Researcher: The target is the phosphate ABC transporter substrate-binding protein from Haliea sp.

Target sequence: MSRRWPRVFGFCLLACLLAVPSAPTPGLAEELVVVVHPDTTFDHLSRADLINIFMGRYQQFPDGQPAFPLDLADSSESFYRKLVDKTPAELRSYWARLVFSGRACPPRRLPAARQLIDVVANNPGAVGYLDRSQVDERVKIVHLLGD

Starting binder: DEGEDEEREKKLLEIFEEQAPGYLDEYAKKNGLSEEERKKLAKEMKSDFKVLLKEIPDFKEEKVKAFIEWYLQ

Structure prediction before any mutation:
């Protein structure tokens, strides 16, 4: 009885161990991260820093360097809901007031994560967001928007 | 004068109502909006335009088109 289990256990154990590490859930693809150029002097931006930059309140990182926020078309609704709890309609109202009073410009909108990574990797002041699964080594993660 | 502000706002809103439907039709076709989605977007845009008229007392007639184009980009 017990001898049969060790061989089935040995084969199932190997499969279970491989299955457990290999069961990274695609549901984690909804985790947004904020990325900057790898040569920036800071390793973290607070939520308040991100609000100030992405909502057009400040044109600089906390270290005084110019900040150029980027929007990602497919992720922007989720990003701003997590960051400031605003719908696309509320964001249009917000930016309409700033744009037509001459106070600020909205972030530059990019159509795809590849383009966002290319812009961030080549421009020290760029700051963007994308799904964690799409990040590569050319950019540095400075904030995790988990929920 | 509050009466002049109301008359100017009324005129600008009339211009908006004349210009917006054509842009909304084009936007709805390009983005595959349902009739209900189009109507909702139209109401939201009009509401936001009315707020801008009160916040920007020197809002120019020529900026009505610019607002619609920006809003529907």
């Amino acid at each position: 009885m017990s001898r049969r289990w060790p061989r089935v256990f040995g084969f199932c154990l190997l499969a279970c161990l491989l299955a457990v590490p290999s069961a990274p859930t695609p549901g984690l693809a909804e985790e947004l991260v904020v990325v900057v150029h790898p040569d920036t002097t800071f390793d973290h931006l607070s939520r308040a820093d991100l609000i100030n930059i992405f909502m057009g309140r400040y044109q600089q990182f906390p270290d005084g360097q110019p900040a150029f926020p980027l929007d990602l078309a497919d992720s922007s609704e989720s990003f701003y809901r997590k960051l400031v709890d605003k719908t696309p309609a509320e964001l249009r109202s917000y930016w309409a007031r700033l744009v037509f009073s001459g106070r600020a410009c909205p972030p530059r909108r990019l159509p795809a994560a590849r383009q966002l990574i290319d812009v961030v990797a080549n421009n020290p002041g760029a700051v963007g967001y994308l799904d964690r699964s799409q990040v590569d080594e050319r950019v540095k993660i400075v904030h995790l928007l988990g929920d | 004068d509050e009466g002049e502000d109301e008359e100017r706002e009324k005129k600008l809103l009339e211009i908006f109502e004349e210009q917006a439907p054509g842009y909304l039709d084009e936007y709805a076709k390009k983005n595959g909006l349902s009739e209900e989605e189009r109507k909702k977007l139209a109401k939201e845009m009009k509401s936001d335009f009315k707020v801008l008229l009160k916040e920007i007392p020197d809002f120019k007639e020529e900026k009505v088109k610019a607002f619609i184009e920006w809003y529907l980009q």

Modeller: Every structure and every effect on binding discussed here comes from computation, not measurement.

Researcher: Phe67, in the binder's third helix, rests against the target's Phe100. Does F67W improve or worsen predicted binding?

Modeller: It worsens it, so the starting design remains the baseline. The variant has no reliable placement on the target. The larger indole may not fit the space available to a phenyl ring.

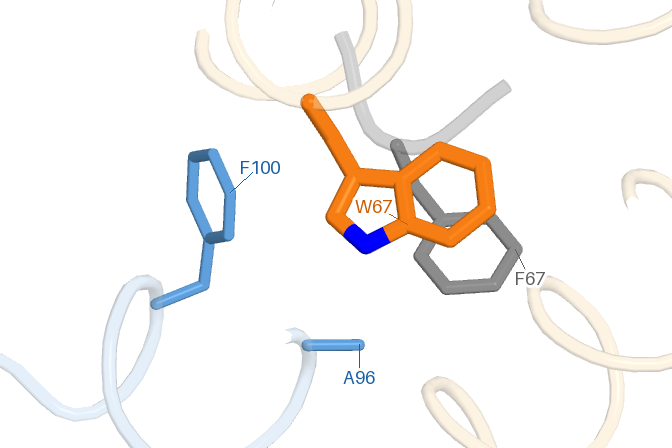
F67W beside target Ala96 and Phe100, with the old side chain gray, the new one orange and target residues blue. Throughout, dashed lines are the polar contacts of just the one model drawn; some don't hold up in repeat predictions, and the text doesn't count them.

Researcher: Tyr71, on the same helix, lies against the target's Arg92. Does the Y71D variant hold on more tightly?

Modeller: Seemingly not; its predicted grip loosens, and we keep tyrosine. Where this variant sits is uncertain. Aspartate could pair with arginine in principle, but probably cannot replace the ring's reach and broad surface.

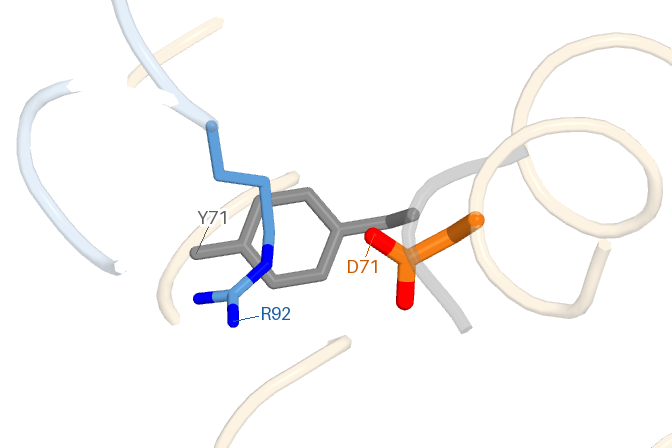
Y71D beside target Arg92.

Researcher: Glu44, in the binder's second helix, forms a salt bridge with the target's Arg92. In the model, does E44R tighten or loosen the complex?

Modeller: It tightens it greatly and becomes the baseline. Arg44 lies against the target's Ala89 and hydrogen-bonds to its Ser93, while the binder's Tyr27 gains a hydrogen bond to Arg92. Arginine's long chain and this rearrangement appear to be worth more than the lost salt bridge.

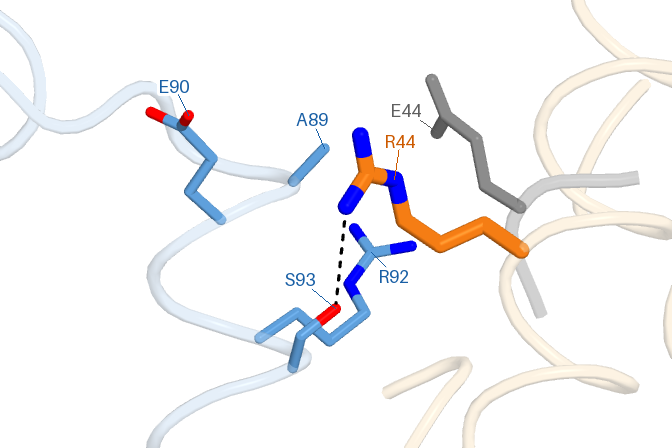
E44R with target Ala89, Glu90, Arg92 and Ser93.

Researcher: Phe16, in the binder's first helix, has no lasting target contact. How does F16Y affect the computed favourability of binding?

Modeller: It goes up, and the change is carried forward. Tyr16 makes no steady contact either, so the contacts do not explain the gain.

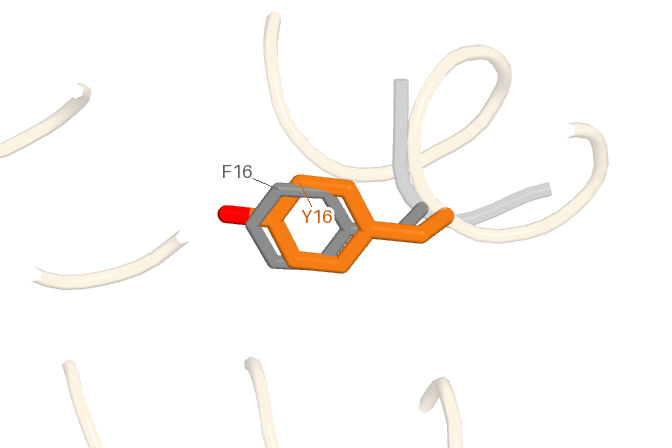
F16Y, with no target residue close enough to show.

Researcher: The binder's Arg44 touches target Ala89 and Ser93, and its Val51, also in the second helix, touches target Arg97. What happens with R44F and V51E together?

Modeller: Predicted binding deteriorates sharply, and both are dropped. No dependable arrangement emerges. Phenylalanine removes a charged hydrogen-bond donor and glutamate replaces a nonpolar contact, but this step cannot separate their effects.

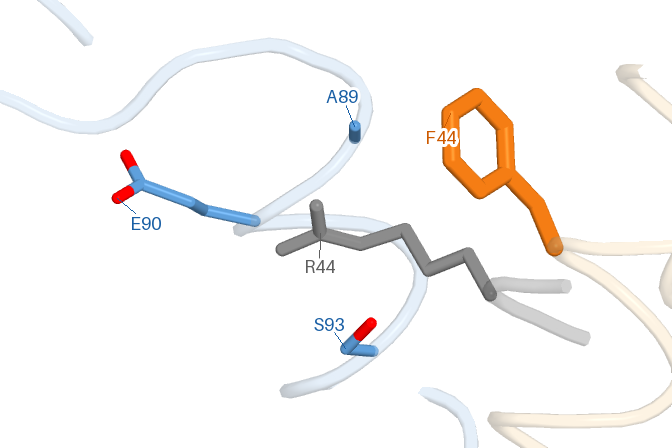
R44F, from the pair with V51E, beside target Ala89, Glu90 and Ser93.

Researcher: Gly22 and Tyr23, in the binder's first helix, have no regular contact with the target. Do G22A and Y23K together improve or worsen predicted binding?

Modeller: They improve it, and both join the baseline. Neither new residue engages the target, and the binder's Arg44 loses its hydrogen bond to target Ser93. Alanine generally suits helices better than glycine, so the fold may be steadier, but neither change can be credited alone.

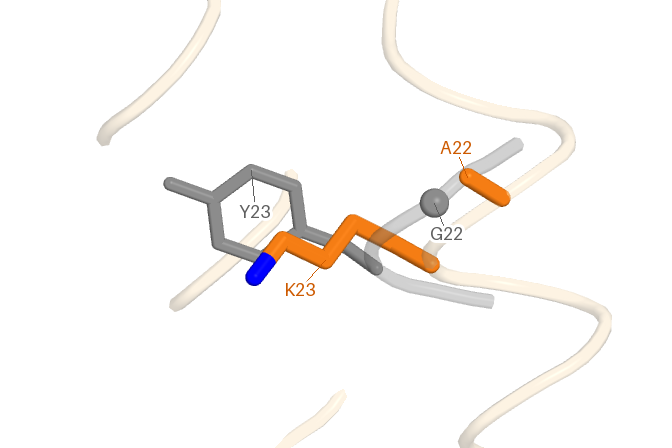
G22A and Y23K, with no target residue within drawing range.

Researcher: The binder's Arg44 now just rests on the target's Ala89. Does the reversal R44E hold on more tightly?

Modeller: Seemingly not; the modelled grip loosens greatly, so arginine stays. Glu44 only grazes Ala89. Its shorter chain may cover that spot less well, and its charge may sit poorly near the target's Glu90.

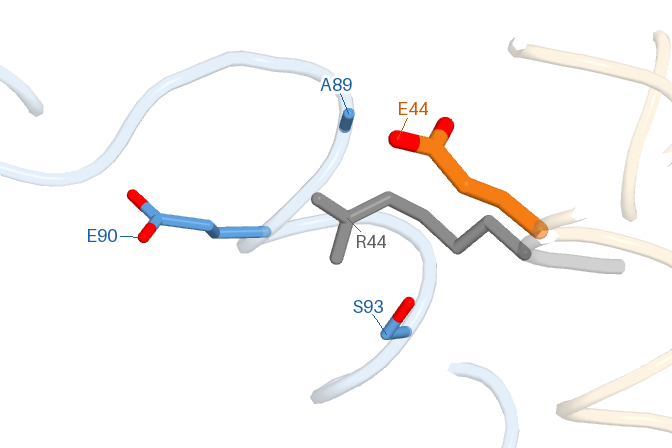
R44E with target Ala89, Glu90 and Ser93.

Researcher: Ala66, in the binder's third helix, touches the target's Phe100. Does A66D tighten or loosen the modelled complex?

Modeller: Neither; it is about the same, and we keep alanine. Asp66 still touches Phe100. This position probably lies at the rim, where a carboxylate can stay in water.

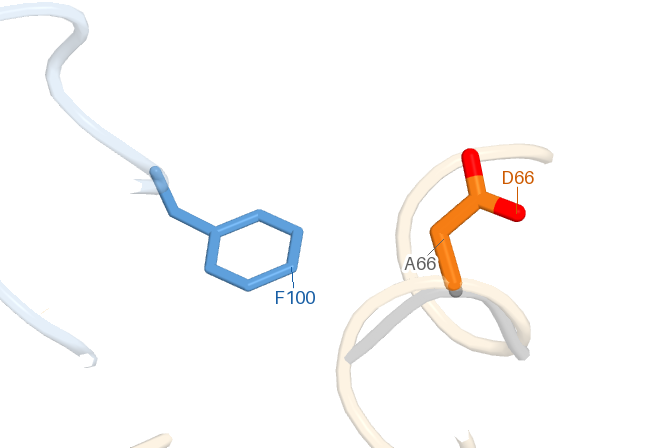
A66D beside target Phe100.

Researcher: In that helix, Trp70 covers the target's Trp95, Ala96, Val99 and Phe100, while Leu72 brushes its Arg92. How do W70Y and L72V together affect the computed favourability of binding?

Modeller: It goes down steeply, and neither is kept. Tyr70 retains only Ala96 and Phe100, Val72 has no steady contact, and the binder's Ile56 loses Phe100. The binder's Leu41 now meets Arg92 and its Tyr71 hydrogen-bonds to target Ser93, without making up the loss. Poorer coverage of the hydrophobic patch is a likely cause, though W70Y is not isolated.

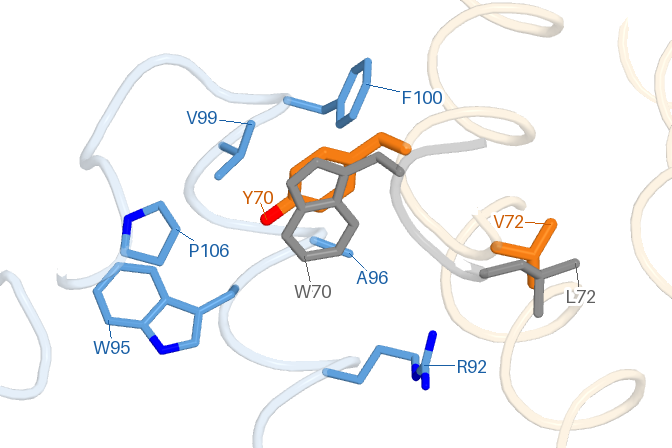
W70Y and L72V with target Arg92, Trp95, Ala96, Val99, Phe100 and Pro106.

Researcher: The binder's Phe67 sits against the target's Phe100. What happens to binding with F67Y?

Modeller: It is predicted to deteriorate greatly, so phenylalanine stays. Tyr67 still meets Phe100, so the contacts alone give no explanation. The hydroxyl may be crowded or buried without a partner, consistent with the snug site that F67W suggests.

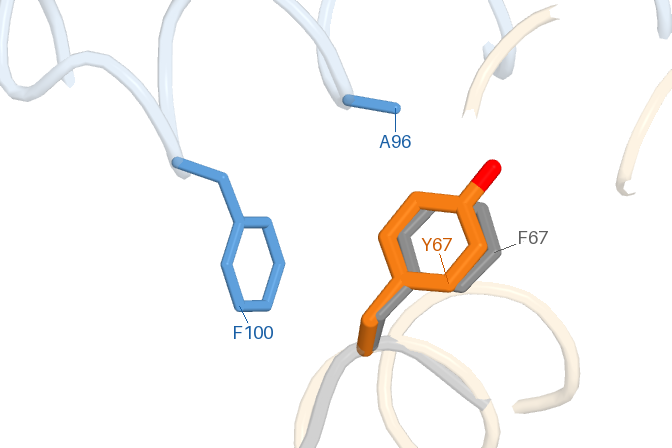
F67Y beside target Ala96 and Phe100.

Researcher: The binder's Tyr71 now lies against target Arg92 and Ala96, with a backbone hydrogen bond to Arg92. Does Y71W improve or worsen predicted binding?

Modeller: It worsens it considerably and is set aside. Trp71 keeps both interactions with Arg92 but loses Ala96. Being aromatic seems insufficient; the ring's shape probably matters too.

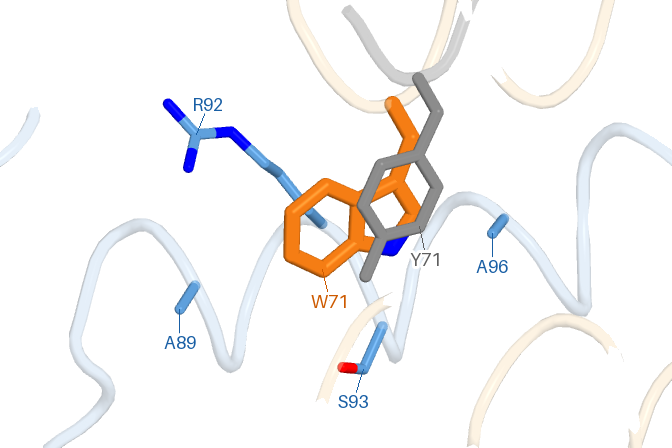
Y71W with target Ala89, Arg92, Ser93 and Ala96.

Researcher: Lys60, in a binder loop, makes no persistent target contact. Does the K60N variant hold on more tightly?

Modeller: Seemingly not; its predicted grip stays similar, and the baseline stands. Asn60 also stays clear of the target, which may explain the tolerance. The binder's Arg44 regains its hydrogen bond to target Ser93, while its Ile56 loses contact with target Ser101.

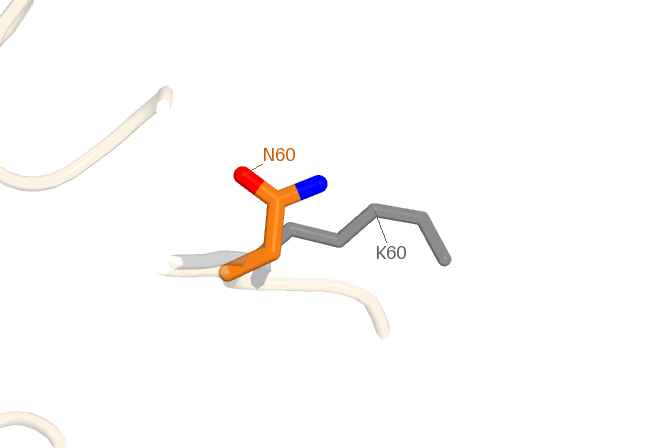
K60N, with no target residue near enough to draw.

Researcher: In the binder's second helix, Arg44 touches target Ala89, and Asp48 nestles against target Ser93 and hydrogen-bonds to it. Do R44E and D48N together tighten or loosen the modelled complex?

Modeller: They loosen it greatly, and both are discarded. Glu44 touches Ala89 and forms a salt bridge with target Arg92, Asn48 keeps the Ser93 interactions, and the binder's Phe59 reaches target Phe100. However, the binder's Tyr71 loses its backbone hydrogen bond to Arg92 and its contact with target Ala96. R44E alone already brings a large loss, so the effect of D48N is unclear.

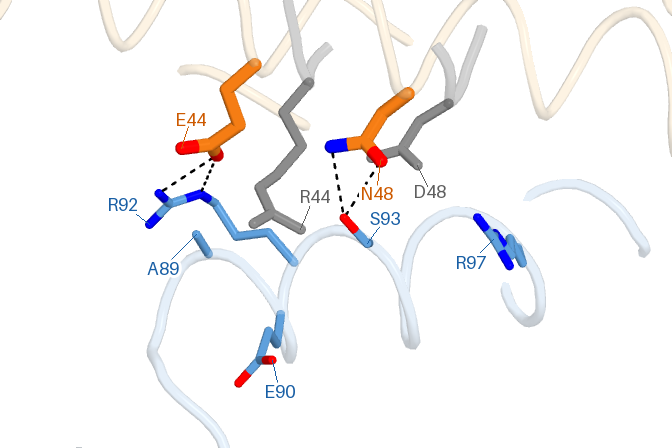
R44E and D48N with target Ala89, Glu90, Arg92, Ser93 and Arg97.

Researcher: With the binder's Phe67 still against target Phe100, how does F67K affect the computed favourability of binding?

Modeller: It falls a long way, and the baseline is unchanged. The variant finds no trustworthy position on the target. Lysine likely fits poorly because it puts a flexible, charged chain where two nonpolar rings meet.

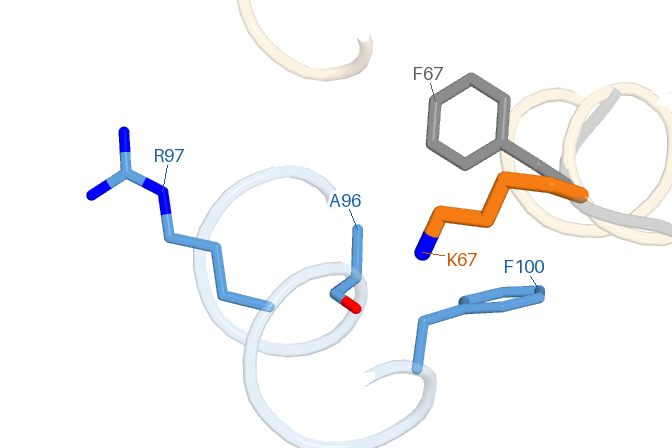
F67K laid onto the earlier design's pose, with target Ala96, Arg97 and Phe100.

Researcher: The binder's Asp48 touches and hydrogen-bonds to the target's Ser93. What happens to binding with D48E?

Modeller: The prediction is much poorer, so aspartate stays. The binding geometry becomes uncertain. The charge is the same, which suggests that the extra methylene crowds Ser93 or misplaces the carboxylate.

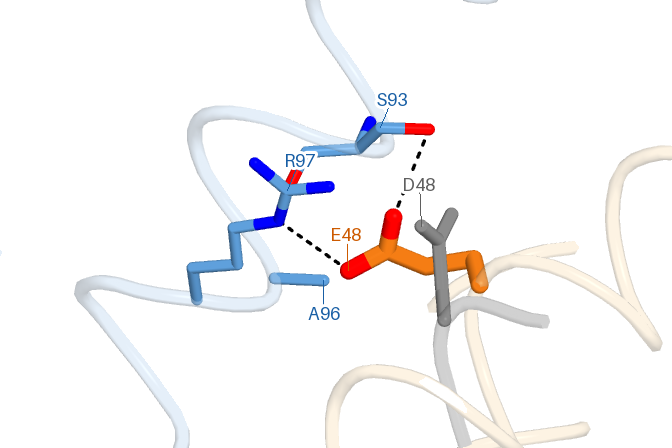
D48E with target Ser93, Ala96 and Arg97.

Researcher: Lys10, in the binder's first helix, has no sustained target contact. Does K10E improve or worsen predicted binding?

Modeller: Neither; it looks neutral and is not adopted. Glu10 also stays off the interface, probably why the charge reversal is tolerated. The hydrogen bond from binder Arg44 to target Ser93 reappears, again with no evident benefit.

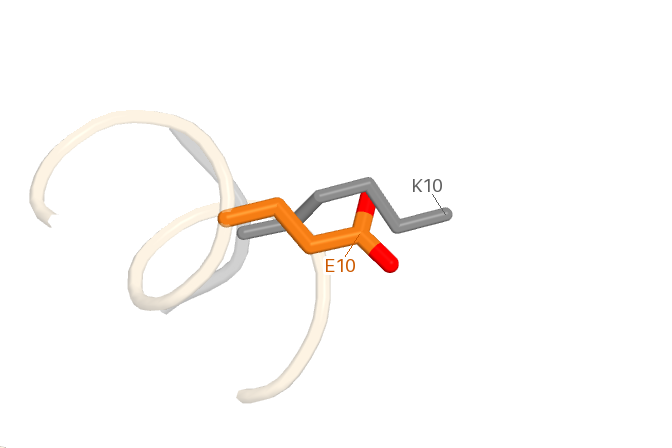
K10E, with no target residue close enough to appear.

Researcher: The binder's Tyr71 rests on target Arg92 and Ala96 and has its backbone hydrogen bond to Arg92. Does the Y71R variant hold on more tightly?

Modeller: Seemingly not; its predicted grip loosens greatly, and tyrosine stays. No convincing bound arrangement results. Arginine removes the ring and may repel Arg92. With aspartate and tryptophan also faring worse, tyrosine's particular fit seems important.

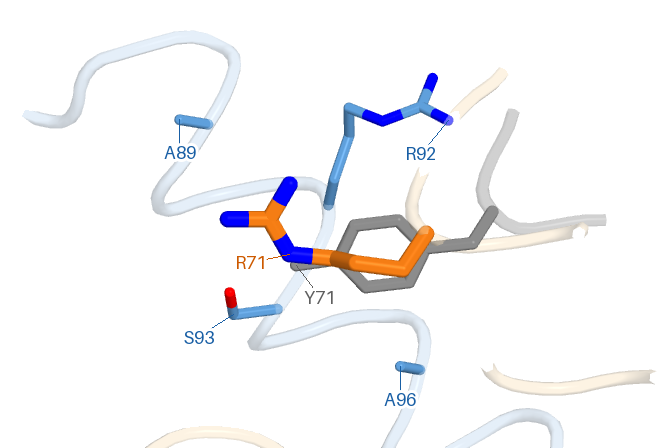
Y71R with target Ala89, Arg92, Ser93 and Ala96.

Researcher: Which design is best overall?

Modeller: The one carrying F16Y, G22A, Y23K and E44R. Its predicted binding is far better than the starting design's, and its interface is modelled with confidence.

Final binder: DEGEDEEREKKLLEIYEEQAPAKLDEYAKKNGLSEEERKKLAKRMKSDFKVLLKEIPDFKEEKVKAFIEWYLQ

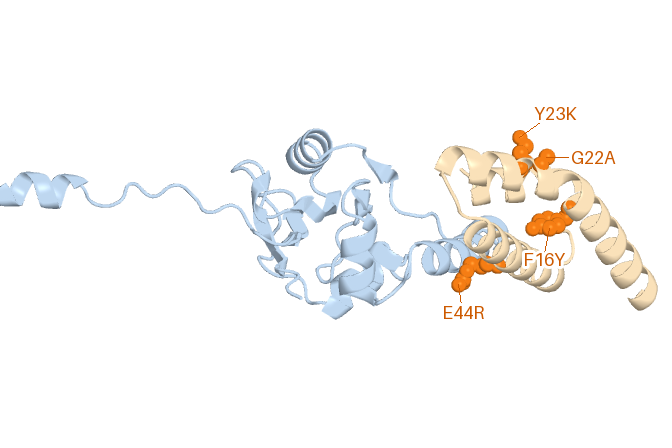
The whole final complex, with the target pale blue, the binder pale orange and side chains that differ from the start as orange spheres.

Researcher: What does this target want from a binder?

Modeller: The predictions favour close nonpolar coverage of the target's Trp95, Ala96, Val99 and Phe100. The binder's Trp70 spans that patch, while its Phe67, Leu52, Ile56 and Ala66 gather around Phe100. Its Val51 and Leu52 lie along the target's Arg97.

Towards the target's Ala89, Arg92 and Ser93, they favour a long arginine at binder position 44, a short aspartate at 48 and tyrosine at 71, with binder Tyr27 hydrogen-bonding to Arg92. Away from the interface, they favour Tyr16 and the Ala22 and Lys23 pair in the binder, for reasons the contacts leave open.

They argue against bulkier or more polar replacements at binder position 67, against aspartate, arginine or tryptophan at 71, and against lengthening Asp48 to glutamate. They also disfavour glutamate at 44, even when it forms a salt bridge with the target's Arg92.